# Mutating a minibinder against ribosomal protein uS7

The target is bacterial small ribosomal subunit protein uS7.

Target sequence: MPRKRVIARREVLPDPKYGSVQLAKFITILMLSGKKSLAERIIYGALGRVSEKANQDPMDVLEKALENVRPLVEVKSRRVGGATYQVPVEVRPERRSTLAMRWLVEAARKRSEKSMDLRLAGELLDAHEGKGTAVKKREDTHRMAEANKAFAHYRW

Starting binder sequence: ESEFKKILRRDMKEAKKAYKRAKKLASGDKEKSEKADLIFNLIKEMFKIAMESEDEEMARQAQAIFMTFLKDLKAFIEELEEAEDDDDDDQ

This is the structural model for those sequences.
Amino acid sequence: MPRKRVIARREVLPDPKYGSVQLAKFITILMLSGKKSLAERIIYGALGRVSEKANQDPMDVLEKALENVRPLVEVKSRRVGGATYQVPVEVRPERRSTLAMRWLVEAARKRSEKSMDLRLAGELLDAHEGKGTAVKKREDTHRMAEANKAFAHYRW
Amino acid sequence: ESEFKKILRRDMKEAKKAYKRAKKLASGDKEKSEKADLIFNLIKEMFKIAMESEDEEMARQAQAIFMTFLKDLKAFIEELEEAEDDDDDDQ
């Protein structure tokens, strides 16, 4: 019986509440520290809080927050003549979203609100307005990349 | 205060000394003076990120870039010193 090499499934199924593949990826990233049901409760609670505070569709707030956090460039280490340099590289599109989601979760965990859903809501609202710790990390990542790009002209 | 930040402040003091030396050596040469300014501005930017970041990975990365620019500035000074020593009256 011929066994075709069946290609493994690569797509993340949409989340059950909003039908969003993007949100399903975010839930997966959040659950790196816990159970899926807890991650879903945190995300949906945060989006409910975001909707209430922003008086907007929470999925629109989430998309804008992610857009404001997605890095376009980053630096990678490279060894040249016994020295290590940080060289700018373009971030692949799928990695941009992954990094933005990780940075939002990491930033939220450092916040002082009493529960994780409130922490994540606060970070999403800040990122939606172009501020907050996750946006700051994007800005610093870009500044490091731009610094190395700017000096490349003079290294030769 | 952490050992990381103490070392970084020591290296920033060295960077300031190196910048003054580079500007003195580059006096009268606009291109060389601008190069010294560029390197030192990049050093200052990386120092700020490394000192202010609450993210350890970010701070270490900025510090690594800071050190490469400091090395570049010191190499530039050596280049300027050699050019001055070899330069005679043909300018």

All structures and effects on binding described here are computed predictions rather than measurements.

## 1. Asp55→Pro

True or false: Asp55→Pro strengthens binding to the target.

False; predicted binding weakens. Asp55, in a binder loop, forms a salt bridge with target Lys137, whereas proline makes no lasting contact. Its rigid backbone may also suit the loop poorly. The starting sequence remains the working design.

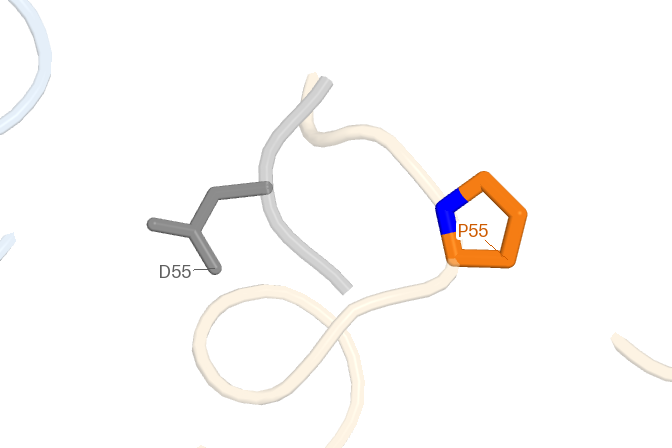
Asp55→Pro, with the old side chain gray and the new orange; target residues, blue in close-ups, are too distant to appear. Here and below, any dashes link polar atoms that lie close in one sampled model; only those that persist from model to model count as bonds in the text.

## 2. Ile49→Tyr

Does Ile49→Tyr strengthen, weaken or preserve binding?

It weakens it, by this estimate. Ile49, in the binder's second helix, rests against target Asp140. Tyrosine also reaches Arg143 and Met144, so the wider contact does not explain the decline. Isoleucine stays.

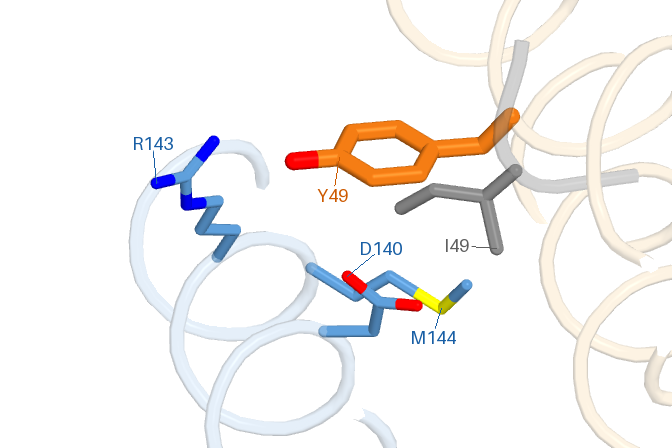
Ile49→Tyr with target Asp140, Arg143 and Met144.

## 3. Lys35→Trp + Ile39→Leu

What does Lys35→Trp + Ile39→Leu do to affinity?

It lowers predicted affinity sharply. In the second helix, Trp35 keeps lysine's contact with target Tyr154 and adds Phe151 and Arg155, while position 39 still touches Phe151. However, binder Phe69 loses target Ala147 and Asn148, suggesting that the helices sit differently. Neither mutation can be blamed alone, and both are dropped.

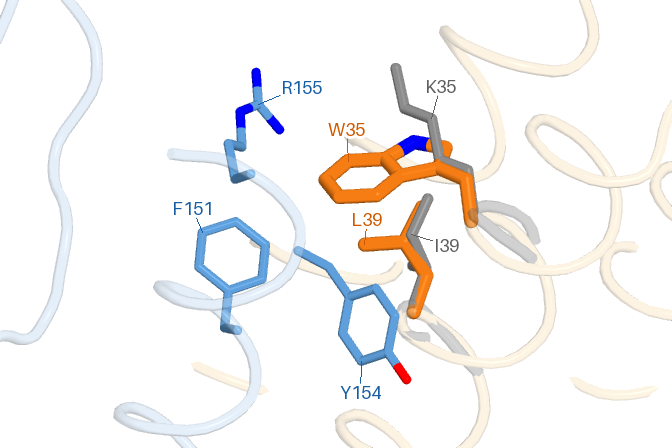
Lys35→Trp + Ile39→Leu with target Phe151, Tyr154 and Arg155.

## 4. Phe69→Ile + Asp72→Thr

If we introduce Phe69→Ile + Asp72→Thr, should the binder improve?

No, expect no meaningful change. Both third-helix positions still touch target Phe151, but 69 loses Ala147 and Asn148, and 72 loses its salt bridge to Arg155. New contacts, including binder Met46 with target Ala147, may compensate. The pair is not kept.

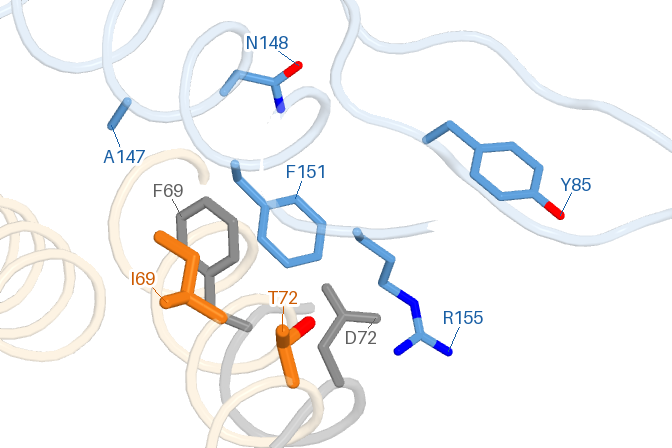
Phe69→Ile + Asp72→Thr with target Tyr85, Ala147, Asn148, Phe151 and Arg155.

## 5. Asp55→Tyr

Would Asp55→Tyr count as affinity-maturing?

No, predicted affinity stays flat. Tyrosine gives up the salt bridge, but lies against target Glu106, Thr133 and Lys137 and hydrogen-bonds to the Trp103 backbone. This looks like an even trade, and Asp55 stays.

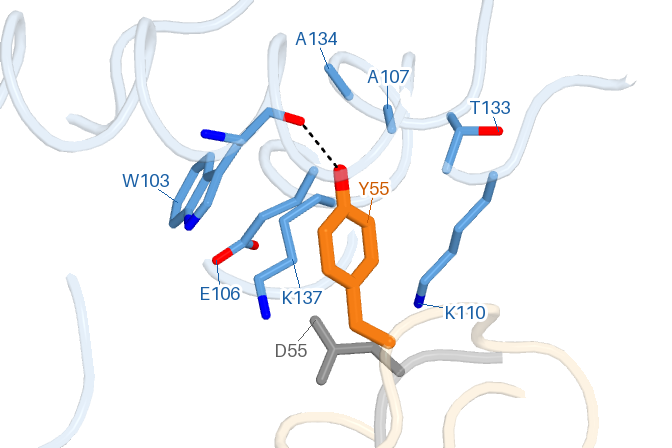
Asp55→Tyr with target Trp103, Glu106, Lys110, Thr133 and Lys137 among its neighbors.

## 6. Asp72→Lys

True or false: Asp72→Lys strengthens binding.

True, modelled binding improves. Lysine gives up the salt bridge to target Arg155, keeps Phe151 and reaches Trp156, which binder Leu38 and Ile39 now touch too. Binder Met46 also gains target Ala147. A long chain with a positive tip plausibly suits the aromatic rings at the target's C-terminus. This becomes the working design.

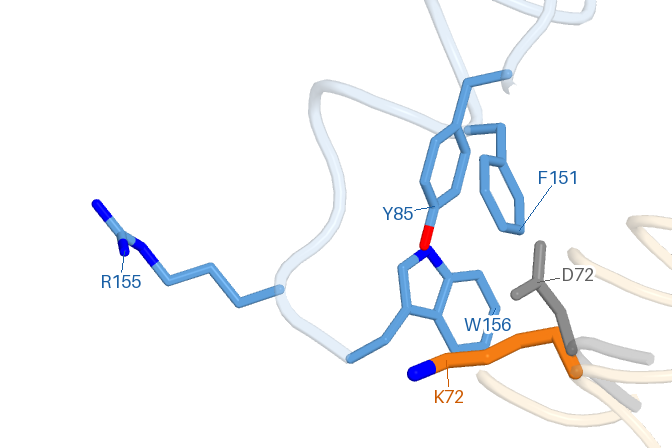
Asp72→Lys with target Tyr85, Phe151, Arg155 and Trp156.

## 7. Glu31→Pro + Leu42→Lys

Is Glu31→Pro + Leu42→Lys likely to strengthen, weaken or preserve binding?

It weakens it greatly, by this estimate, and the binder can no longer be placed reliably. Beforehand, Glu31 has no stable target contact, while Leu42 covers target Ala147 and Phe151. Proline could disturb the second helix, or lysine could put charge on a nonpolar patch. Both are discarded.

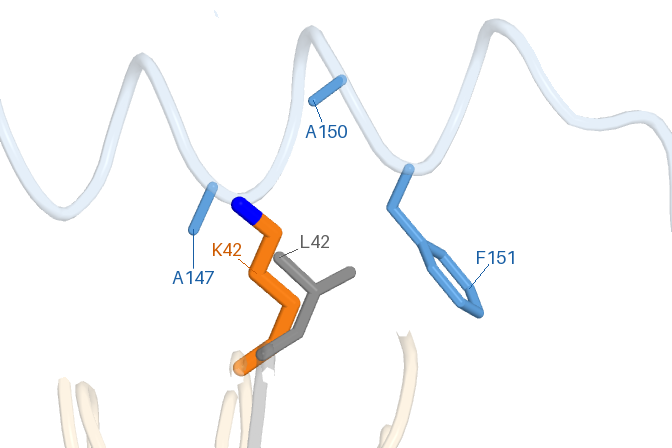
Leu42→Lys with target Ala147, Ala150 and Phe151.

## 8. Phe76→Tyr

What does Phe76→Tyr do to affinity?

It leaves predicted affinity about the same. Neither ring at this third-helix position engages the target consistently, so the added hydroxyl apparently has little to act on. Phe76 stays.

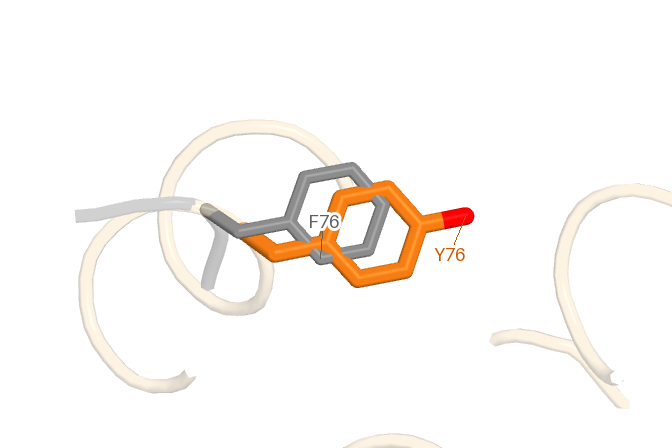
Phe76→Tyr, with no target residue near enough to draw.

## 9. Ile49→Val + Phe69→Tyr

Should we expect Ile49→Val + Phe69→Tyr to improve the binder?

No, expect a steep decline. Valine keeps target Arg143 but exchanges Asp140 for Met144, and tyrosine keeps Phe151 but loses Ala147. Binder Met46 also loses target Ala147, and binder Ile65 leaves target Met144 and Asn148. The central packing seems disrupted, though either mutation could be responsible. Neither is kept.

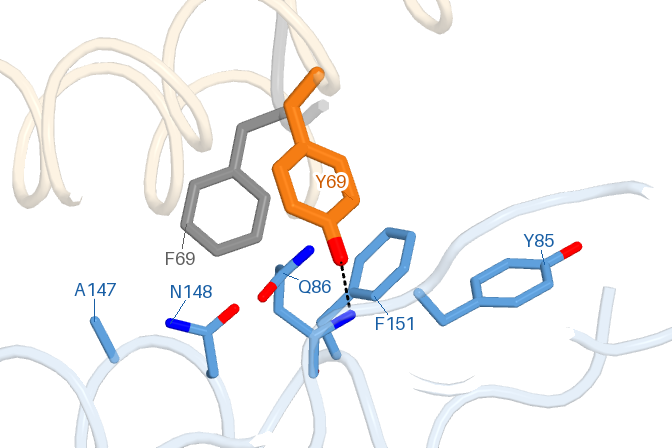
Phe69→Tyr with target Tyr85, Gln86, Ala147, Asn148 and Phe151.

## 10. Leu42→Ala

Is Leu42→Ala an affinity-maturing change?

No, it erodes predicted affinity. Alanine still touches target Phe151 but falls short of Ala147. Binder Met46 loses that residue too, and binder Leu38 shifts from target Trp156 to Phe151. Leucine's nonpolar bulk probably fills this space better, and it stays.

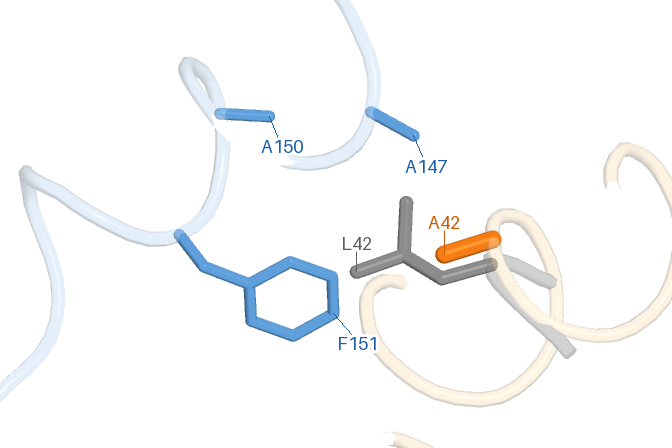
Leu42→Ala with target Ala147, Ala150 and Phe151.

## 11. Glu45→Ile + Ile65→Leu

True or false: Glu45→Ile + Ile65→Leu strengthens binding.

False; computed binding gets weaker. Isoleucine at 45, in the second helix, removes a salt bridge to target Arg143. Leucine at 65, in the third, preserves contact with target Gln86, Met144 and Asn148, while binder Met46 loses target Ala147. The missing charge pair is a plausible cause, but it is not tested alone. Both mutations are dropped.

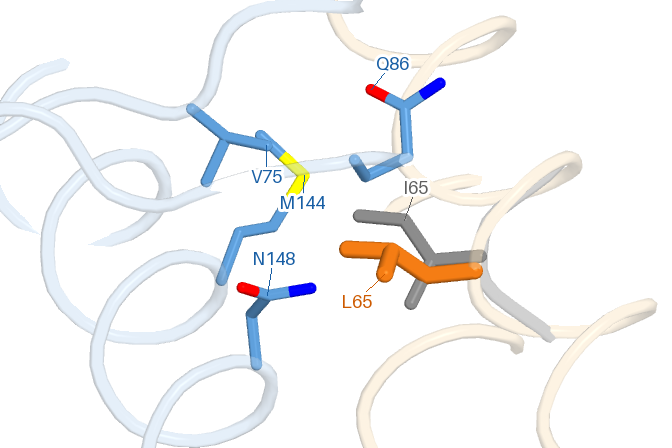
Ile65→Leu with target Val75, Gln86, Met144 and Asn148.

## 12. Leu38→Glu

Would you estimate that Leu38→Glu strengthens, weakens or preserves binding?

It preserves it, by this estimate. Glutamate in the second helix keeps target Tyr154 but loses Trp156. Binder Lys35 moves onto that tryptophan, and binder Lys72 hydrogen-bonds to its backbone, perhaps covering the loss. The working design is unchanged.

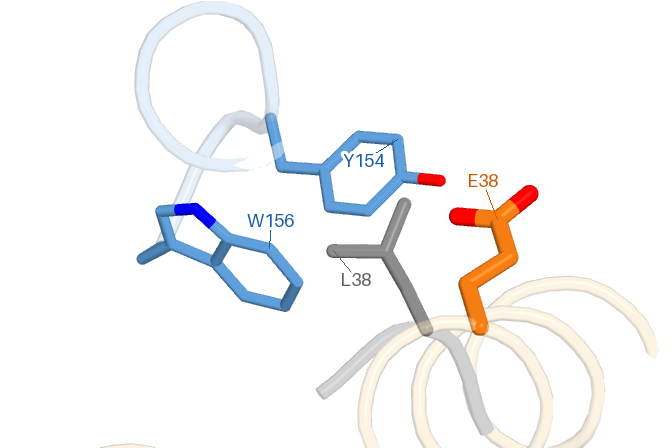
Leu38→Glu with target Tyr154 and Trp156.

## 13. Glu31→Leu + Ala62→Met

How does Glu31→Leu + Ala62→Met affect affinity?

It lowers predicted affinity drastically, leaving no trustworthy bound arrangement. Glu31 lies outside the interface, while Ala62, in the third helix, just grazes target Met144. Methionine may be too large for that gap, although a role for position 31 cannot be excluded. Neither is retained.

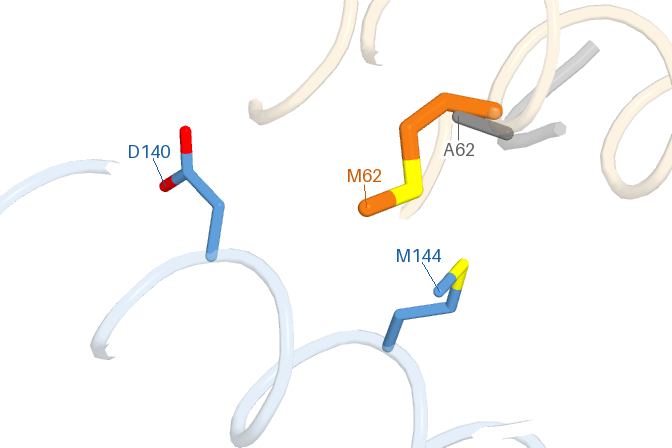
Ala62→Met with target Asp140 and Met144.

## 14. Lys72→Met

If we introduce Lys72→Met, should binding improve?

No, expect a decline. Methionine keeps target Phe151 but touches Tyr154 instead of Trp156, and binder Leu38 and Ile39 lose the tryptophan as well. Since methionine is also long, lysine's charge may be what holds Trp156 in place. Lys72 stays.

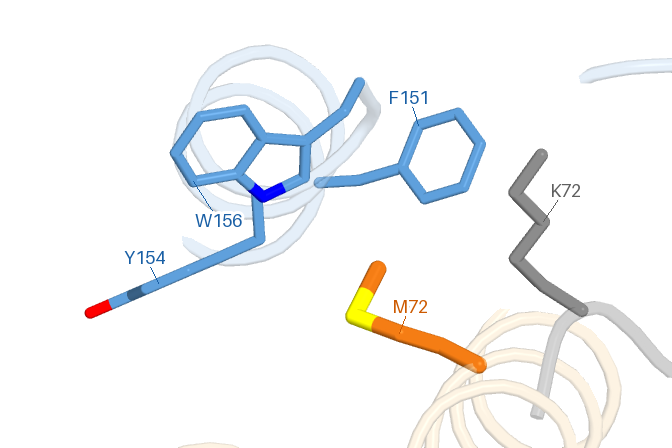
Lys72→Met with target Phe151, Tyr154 and Trp156.

## 15. Asp55→Ser + Lys72→Arg

Would Asp55→Ser + Lys72→Arg mature affinity?

No, modelled affinity holds level. Arginine keeps target Phe151 and Trp156, consistent with a preference for a long, positive side chain. Serine loses the salt bridge and only brushes target Lys137, while binder Glu54 gains a hydrogen bond to target Thr133. The pair is not adopted.

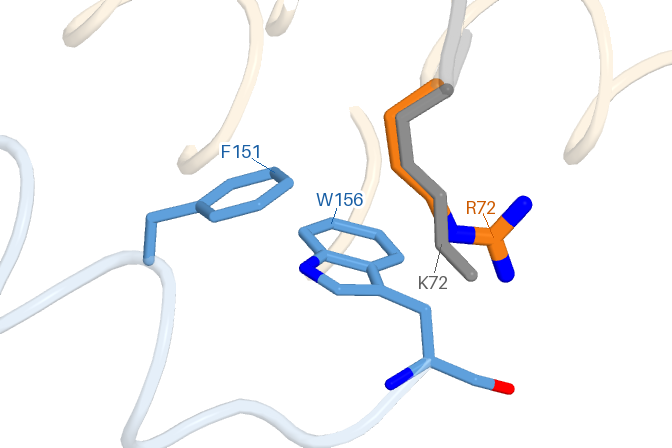
Lys72→Arg with target Phe151 and Trp156.

## 16. Leu38→Lys + Met58→Thr

True or false: Leu38→Lys + Met58→Thr strengthens binding.

True, predicted binding improves. Lys38 keeps target Tyr154 and lets go of Trp156. In the third helix, Thr58 keeps target Asp140 and Met144 but loses Lys137 and Thr141. Salt bridges appear from binder Asp55 to target Lys110 and from binder Glu57 to target Lys137. The smaller threonine may make room for them, but neither mutation is isolated. Both enter the working design.

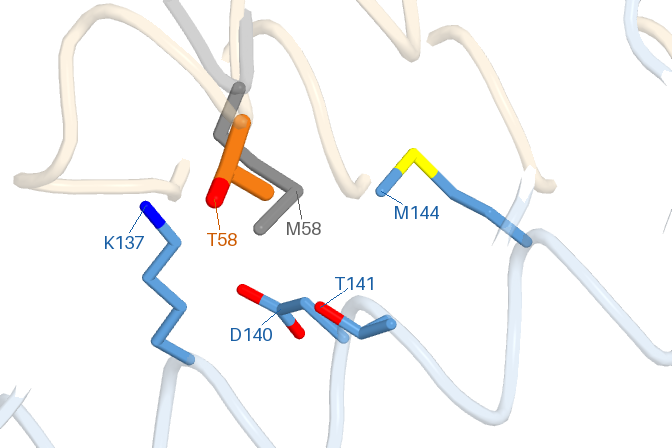
Met58→Thr with target Lys137, Asp140, Thr141 and Met144.

## 17. Glu56→His + Gln61→Thr

Does Glu56→His + Gln61→Thr strengthen, weaken or preserve binding?

It preserves it, by this estimate. In the third helix, histidine loses only a glancing contact with target Lys110, and threonine touches target Met144 as glutamine does. Little changes at the interface, and the pair is not kept.

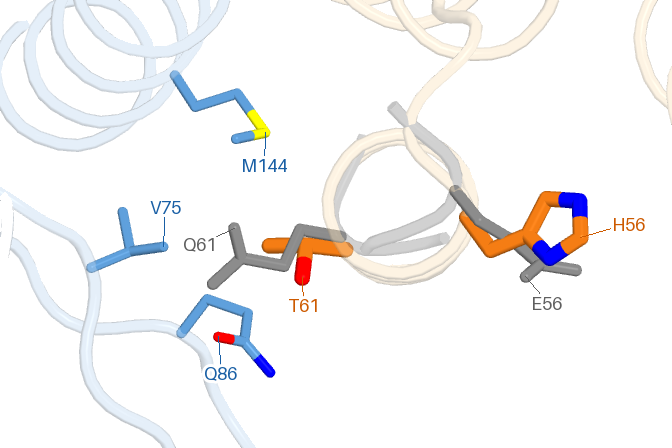
Glu56→His + Gln61→Thr with target Val75, Gln86 and Met144.

## What uS7 wants from a binder

The best design carries Leu38→Lys + Met58→Thr + Asp72→Lys. It is predicted to bind far better than the starting design, with a confidently modelled interface.

Final binder sequence: ESEFKKILRRDMKEAKKAYKRAKKLASGDKEKSEKADKIFNLIKEMFKIAMESEDEETARQAQAIFMTFLKKLKAFIEELEEAEDDDDDDQ

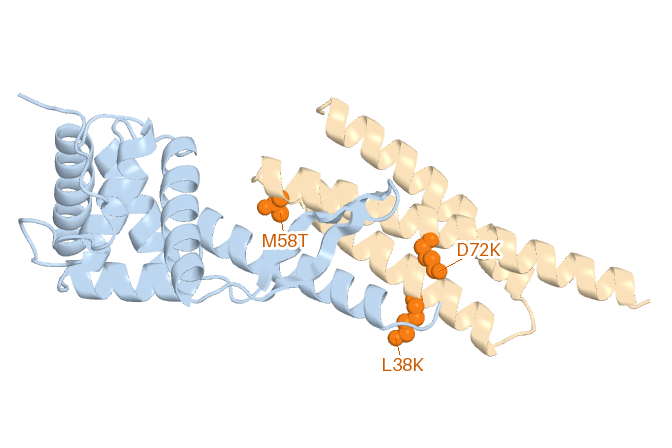
The final complex, with the target pale blue, the binder pale orange and the mutated side chains as orange spheres.

The predictions favor a nonpolar center, with binder Leu42, Met46, Ile65 and Phe69 covering the target helix at Met144, Ala147, Asn148 and Phe151. Beside it, binder Ile49 and Thr58 meet target Asp140.

At one end, they favor a long, positive side chain at binder position 72, against target Phe151 and Trp156. Binder Ile39 shares that tryptophan, while Lys35 and Lys38 lie along target Tyr154; position 38 tolerates either charge. Toward the other end, binder Glu45 pairs with target Arg143, and binder Asp55 and Glu57 with the target's Lys110 and Lys137 patch, although position 55 also accepts tyrosine.

The predictions argue against proline at binder position 55, tyrosine at 49, alanine at 42 and methionine at 72. Paired mutations add less certain warnings against charge at 42, loss of charge at 45, extra bulk at 35 or 62, and tyrosine at 69. Touching more of the target does not by itself improve predicted binding.